Mutating a nanobody against AlpA

The target was the prophage CP4-57 regulatory protein AlpA from Caballeronia arationis.

Target sequence: MSEQIEAKRGPGRPRNIQEPDLPAEAVKPLRVININGIASKIGRSRTTARRLANSDPDFPTSFKLVGNEAWLEEDFDAYLRMKARRAQEAKRAKREGADDAA

Starting nanobody, numbered sequentially along the chain: DVQLVESGGGSVQAGGSLRLSCAASGKTSRLRTMGWFRQAPGKEREGVAAGISITGSTYYADSVKGRFTVSLDNAENTVYLQMNSLKPEDTALYYCAAVRFAFTSGLRPDPYDYWGQGTQVTVSS

All structures and binding effects described here were computed, not measured.

The Phe103→Asn variant was predicted to engage the target less strongly than the starting nanobody did. In CDR3, Phe103 had packed against the target's Asp58 and hydrogen-bonded to the target's Thr61 through the backbone. With asparagine there was no reliable pose, so the cause could not be traced to a particular contact. The starting design remained the current lead.

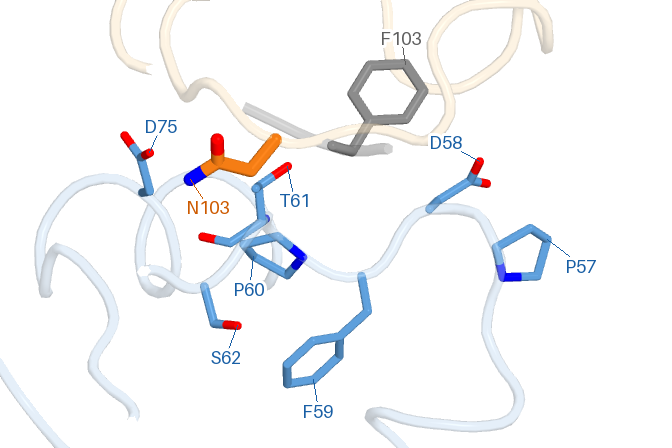
Phe103→Asn laid onto the earlier pose near target Asp58 and Thr61, with the old side chain gray, the new one orange and target residues blue. In every panel, a dashed line is a polar contact in that particular model; only those that persist from model to model count as bonds in the text.

For Phe101→Gln, the predicted verdict was reduced binding, and the mutation was dropped. This CDR3 phenylalanine had rested against the target's Pro60 and a helical face formed by Asp75, Ala78, Tyr79 and Met82. The variant could not be placed with confidence. A flexible polar amide was probably a poor substitute for a ring on this largely nonpolar patch.

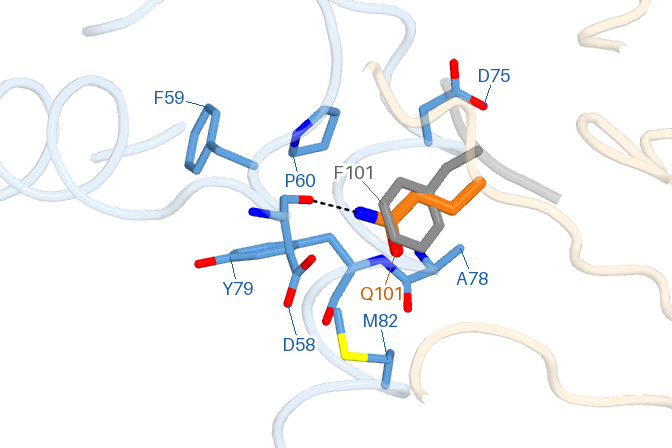
Phe101→Gln with target Pro60, Asp75, Ala78, Tyr79 and Met82.

With Arg100→Asp/Asp110→Glu, both in CDR3, predicted affinity rose, and the variant became the current lead. Arg100 had only grazed the target's Asp75 and Ala78. The aspartate did the same and also brushed the target's Arg81, a plausible neighbor for an acid. Glu110 kept the backbone hydrogen bond to target Arg86, although it came close to the like charge of target Asp58. The pose shifted as well, and neither mutation could be credited separately.

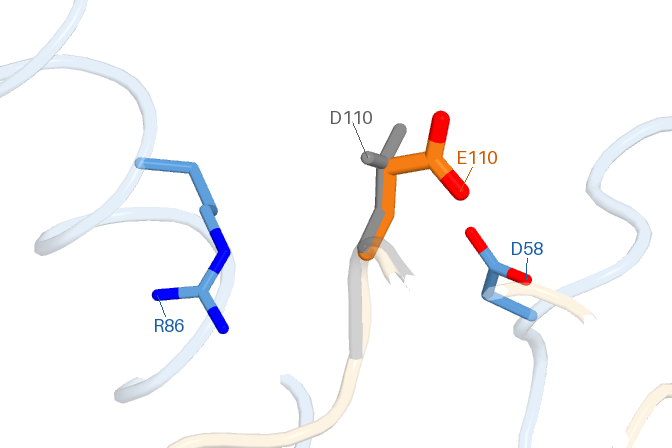
Asp110→Glu near target Asp58 and Arg86, with the old binder laid onto the new pose.

Grafting Thr104→Lys onto the current lead tightened its predicted grip, and the lysine was carried forward. The CDR3 threonine had packed on the target's Thr61 and made a backbone hydrogen bond to it. Lysine instead hydrogen-bonded to the backbone of target Ala53 and Asp56, lay against Pro57 and Phe59, and paired its own main chain with that of Phe59. The target runs from a helix into a loop here, and such a junction offers carbonyls that suit a long side chain ending in an amino group. That fit apparently outweighed the loss of a backbone hydrogen bond between the binder's Ala102 and target Asp75.

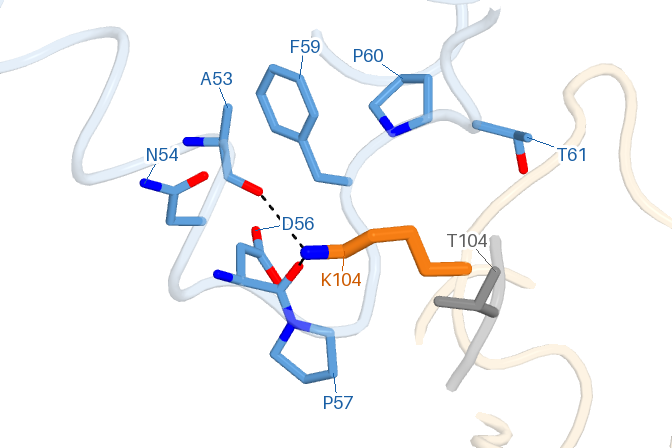
Thr104→Lys with target Ala53, Asp56, Pro57, Phe59 and Thr61.

The next change was Lys104→Val/Pro111→Arg, and the computed outcome was a steep decline. No dependable pose emerged. Valine could not offer the lysine's side-chain hydrogen bonds, while arginine replaced a rigid CDR3 proline that had packed on target Asp58. Either might have done the damage, and neither was kept.

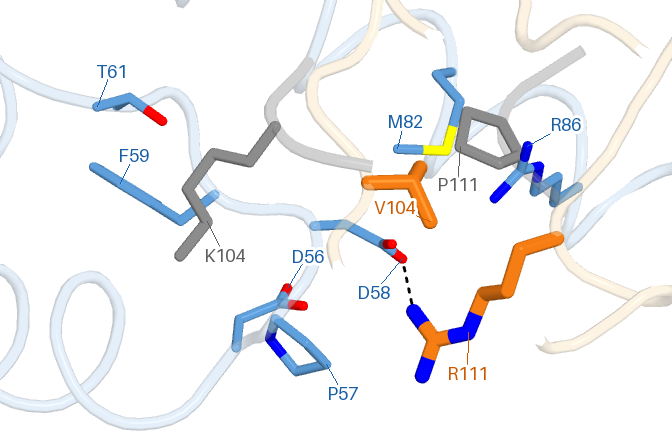
Lys104→Val/Pro111→Arg with target Asp56, Pro57, Asp58, Phe59 and Met82.

The Ser53→Met/Ser105→Arg variant was predicted to bind far less strongly than the current lead and was set aside. Binder position 53, in CDR2, made no steady target contact with either side chain. In CDR3, Ser105 had formed a main-chain hydrogen bond with target Pro57, whereas arginine only packed against it. Next door, Lys104 gained a backbone hydrogen bond to target Thr61 but lost its bonds to Asp56 and Phe59 and its packing on Pro57. Dislodging the lysine was a likely cause, though it could not be pinned on one mutation.

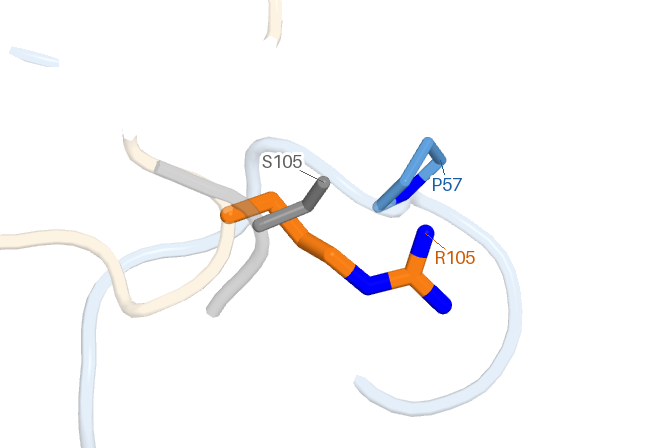
Ser105→Arg beside target Pro57.

The verdict on Arg32→Lys/Ala102→Tyr was sharply reduced predicted binding, so the current lead stood. In CDR1, lysine preserved the arginine's salt bridges to target Glu74 and Asp75. In CDR3, tyrosine preserved the alanine's main-chain pairing with target Thr61. The contacts therefore did not explain the loss.

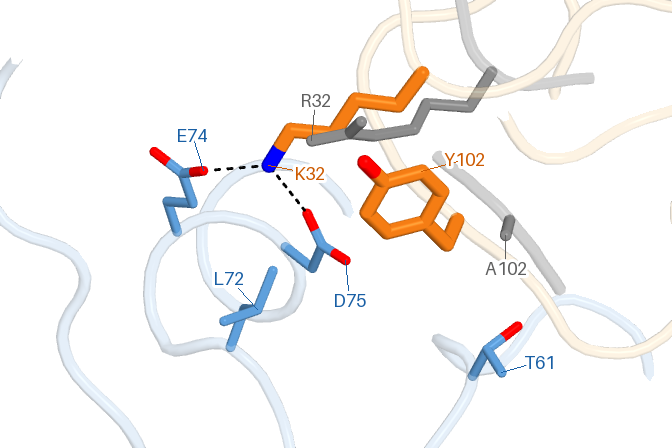
Arg32→Lys/Ala102→Tyr with target Thr61, Leu72, Glu74 and Asp75.

For Phe103→Arg/Glu110→Tyr, computed affinity fell far below that of the current lead, and the pair was discarded. Phe103 had still been touching target Asp58 and Thr61. Glu110, as modelled in the current lead, had packed on target Arg86 and made both a backbone hydrogen bond and a salt bridge with it. The variant had no trustworthy pose, and the two mutations could not be disentangled.

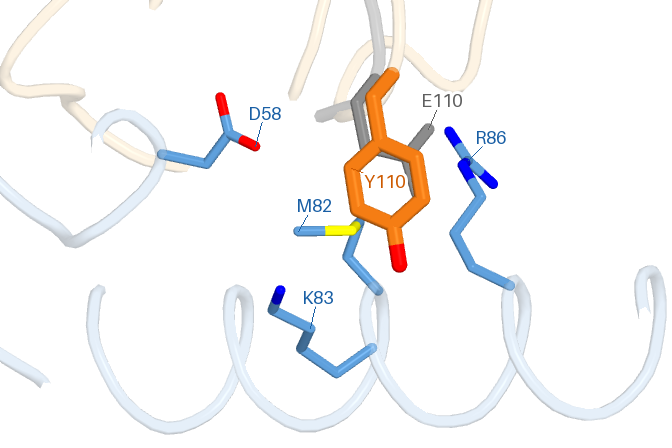
Glu110→Tyr with target Asp58, Met82, Lys83 and Arg86.

Introducing Ile52→Thr greatly strengthened the predicted grip, and this variant took over as the current lead. Neither side chain at this CDR2 position touched the target steadily, and the contacts that changed were all in CDR3. Lys104 added a hydrogen bond to the backbone of target Asn54, Ser105 added one to the backbone of target Pro57, and Pro111 packed on target Met82. Phe103 lost its backbone bond to target Thr61. The smaller, more polar threonine may have let CDR3 settle better, an indirect effect that could only be inferred.

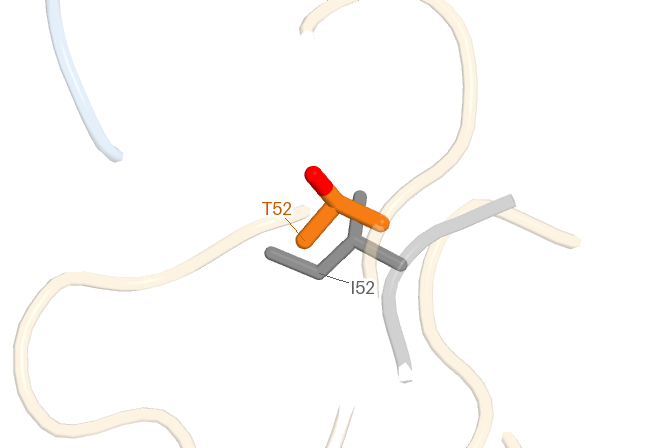
Ile52→Thr, with no target residue close enough to be drawn.

Glu110→Thr came next and produced essentially no change in predicted binding, so glutamate stayed. Threonine gave up the salt bridge to target Arg86 but retained the packing and the backbone hydrogen bond. The charge pair thus appeared to contribute little.

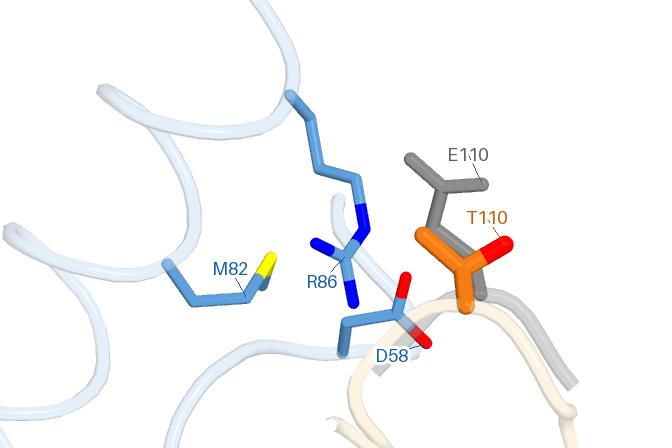
Glu110→Thr with target Asp58, Met82 and Arg86.

The Ile54→Leu variant was expected to engage the target about as strongly as the current lead did, and was not adopted. In CDR2, Ile54 had packed on target Leu72, while leucine only skimmed Leu72 and Leu30. This nonpolar contact seemed undemanding about the exact shape of the side chain.

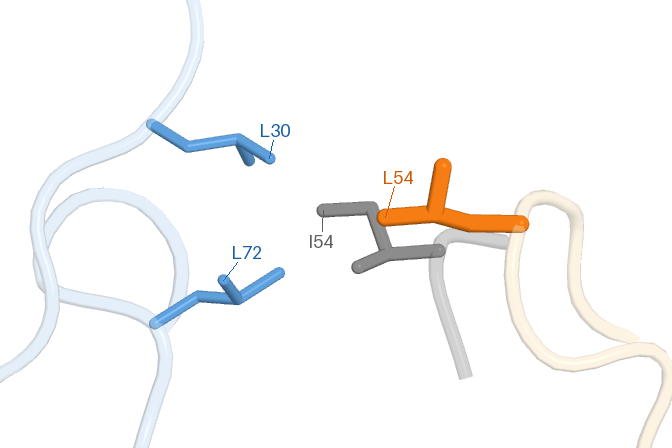
Ile54→Leu with target Leu30 and Leu72.

For Arg108→Tyr, the computed verdict was much weaker binding, and arginine was retained. This CDR3 residue had lain against target Pro57 and Asp58 and formed a salt bridge with the aspartate. Tyrosine kept only the Pro57 packing, and a restored backbone hydrogen bond from the binder's Ala102 to target Asp75 did not compensate. Unlike the salt bridge at position 110, this one appeared to matter, since a neutral ring could not answer the charge of Asp58.

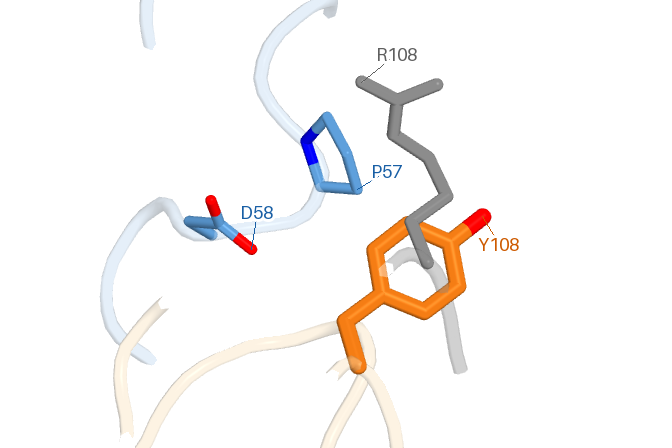
Arg108→Tyr with target Pro57 and Asp58.

With Phe103→Ser, predicted affinity hardly departed from that of the current lead, which was kept. Serine still packed on target Asp58. Elsewhere, Phe101 gained packing on target Pro60 and Glu110 on Asp58, while Ser105 lost its packing on Pro57 and Pro111 on Met82. The ring at 103 was therefore dispensable in this design. The earlier decline with asparagine may have reflected that particular side chain or the different sequence around it.

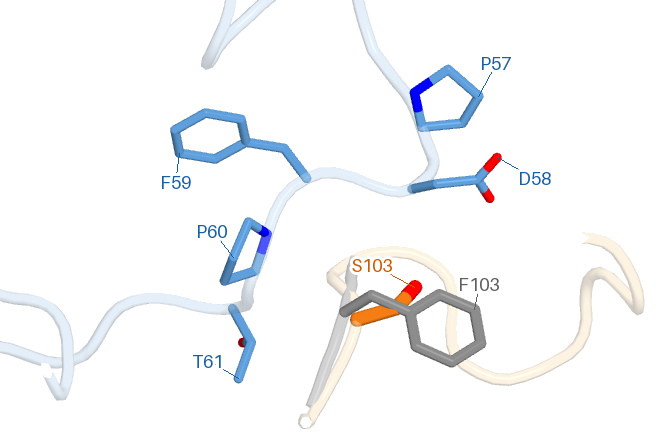
Phe103→Ser beside the target loop from Pro57 to Thr61.

Placing Lys104→Val alone on the current lead greatly loosened its predicted grip, and the lysine stayed. Valine barely reached target Pro57 and Asp58. The hydrogen bonds to the backbone of target Ala53, Asn54, Asp56 and Phe59 disappeared, the pose shifted, and the binder's Pro111 came away from target Met82. Like the original threonine, valine is short and branched, and presumably could not reach the helix end. This mutation may also have sufficed to explain the earlier decline with Lys104→Val/Pro111→Arg, leaving the effect of that arginine unknown.

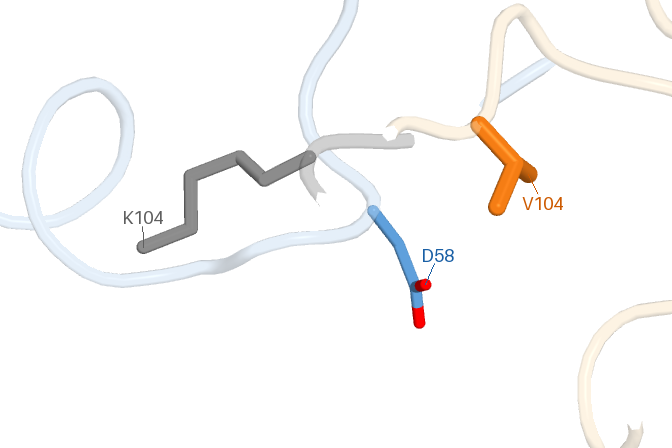
Lys104→Val near target Asp58, with the old binder laid onto the new pose.

The binder then received Ser57→Asn/Val99→Ala/Pro109→Glu. The predicted outcome was an improvement, and all three entered the current lead. None of these positions, the first in CDR2 and the others in CDR3, made steady target contact before or after. However, Phe101 gained packing on target Pro60, and Ala102 regained its backbone hydrogen bond to target Asp75. A subtle reshaping of the loops was plausible, but no single mutation could take the credit.

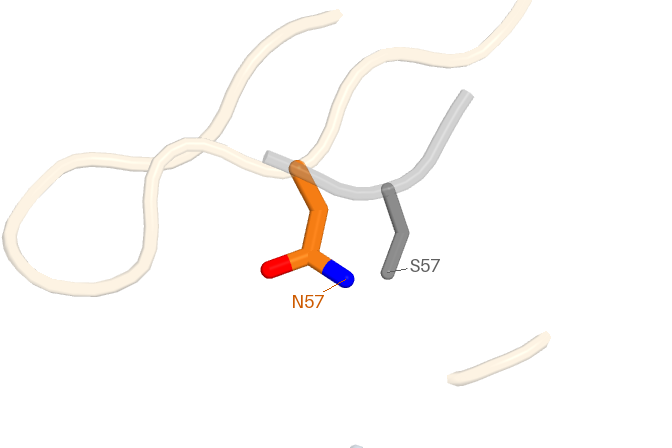
Ser57→Asn, with no target residue near enough to be shown.

The Glu110→Asn variant was predicted to bind about as well as the current lead and was not taken forward. Asparagine retained the packing and backbone bond to target Arg86 and added hydrogen bonds to Asp58 and Arg86. Meanwhile, the binder's Asp113 came near the like charge of target Glu89. As with threonine, the shared contacts with Arg86 seemed to count for more than the choice of polar side chain.

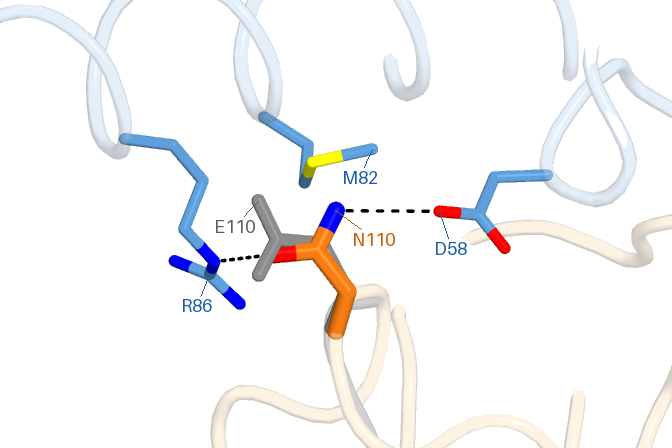
Glu110→Asn with target Asp58, Met82 and Arg86.

The verdict on Thr28→Pro was practically unchanged predicted binding, and threonine remained. Neither residue at this CDR1 position contacted the target steadily, and the interface apparently tolerated a stiffer backbone there.

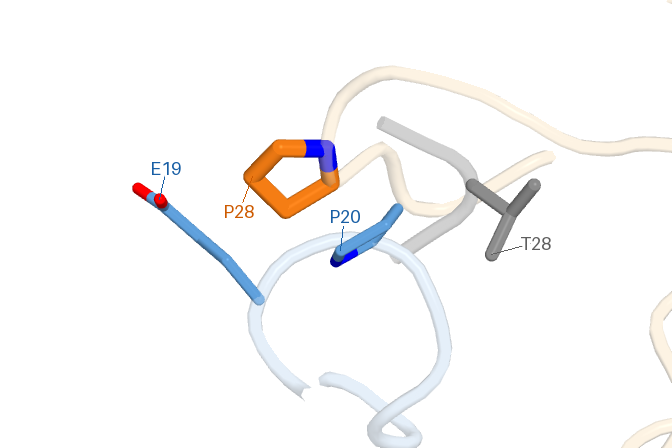
Thr28→Pro near target Glu19 and Pro20, with the old binder laid onto the new pose.

With Phe101→Trp, computed affinity dropped far below that of the current lead, and phenylalanine was kept. Tryptophan covered the same target patch of Pro60, Asp75, Ala78, Tyr79 and Met82 and also reached Asp58. Yet the binder's Tyr112 lost its backbone hydrogen bond to target Arg86, Asp113 lost its salt bridge to that arginine, and the binder's Arg30 approached the like charge of target Lys28. The larger ring may have wedged the far end of CDR3 away from the helix. Together with the glutamine result, this suggested that the patch selected for both nonpolar character and size.

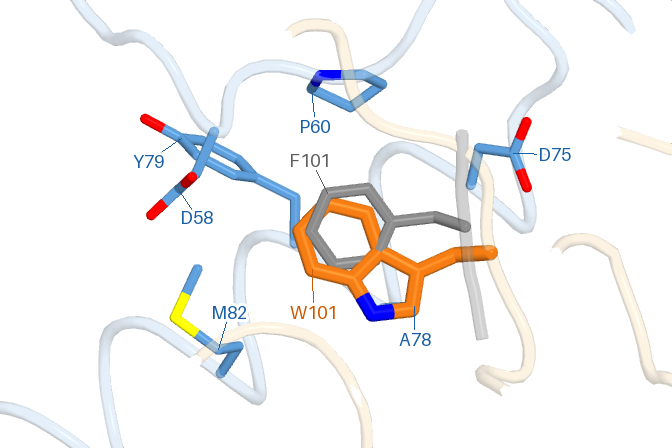
Phe101→Trp with target Asp58, Pro60, Asp75, Ala78, Tyr79 and Met82.

The best design overall carried Ile52→Thr/Ser57→Asn/Val99→Ala/Arg100→Asp/Thr104→Lys/Pro109→Glu/Asp110→Glu. It was predicted to bind far better than the starting nanobody, with a confidently modelled interface.

Final sequence: DVQLVESGGGSVQAGGSLRLSCAASGKTSRLRTMGWFRQAPGKEREGVAAGTSITGNTYYADSVKGRFTVSLDNAENTVYLQMNSLKPEDTALYYCAAADFAFKSGLREEPYDYWGQGTQVTVSS

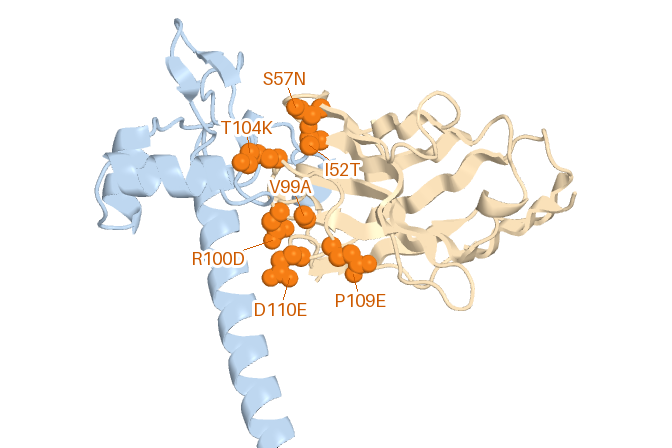
The final complex, with the target pale blue, the binder pale orange and the side chains that differ from the start as orange spheres.

Against this target, the predictions favor an interface carried mainly by CDR3. They call for phenylalanine at binder position 101, on the target patch around Pro60, Tyr79 and Met82, lysine at 104 to reach the target backbone at Ala53, Asn54 and Asp56, and arginine at 108 to pair with target Asp58. Around these, the best design used Ala102 and Ser105 for main-chain pairing with target Thr61 and Pro57, Arg32 for a salt bridge to target Asp75, and Asp113 for salt bridges to target Arg85 and Arg86, although none of these was tested alone. Away from direct contact, threonine is strongly favored over isoleucine at 52.

The predictions allow more freedom at 110, which accepted glutamate, threonine or asparagine, at 54, which accepted isoleucine or leucine, and at 103, which accepted serine in a later design. They argue against a polar amide or a larger ring at 101, a short branched side chain at 104, and a neutral aromatic at 108. Bulky residues at 102, 105 and 111 also deserve caution, though each lost only in company with another mutation.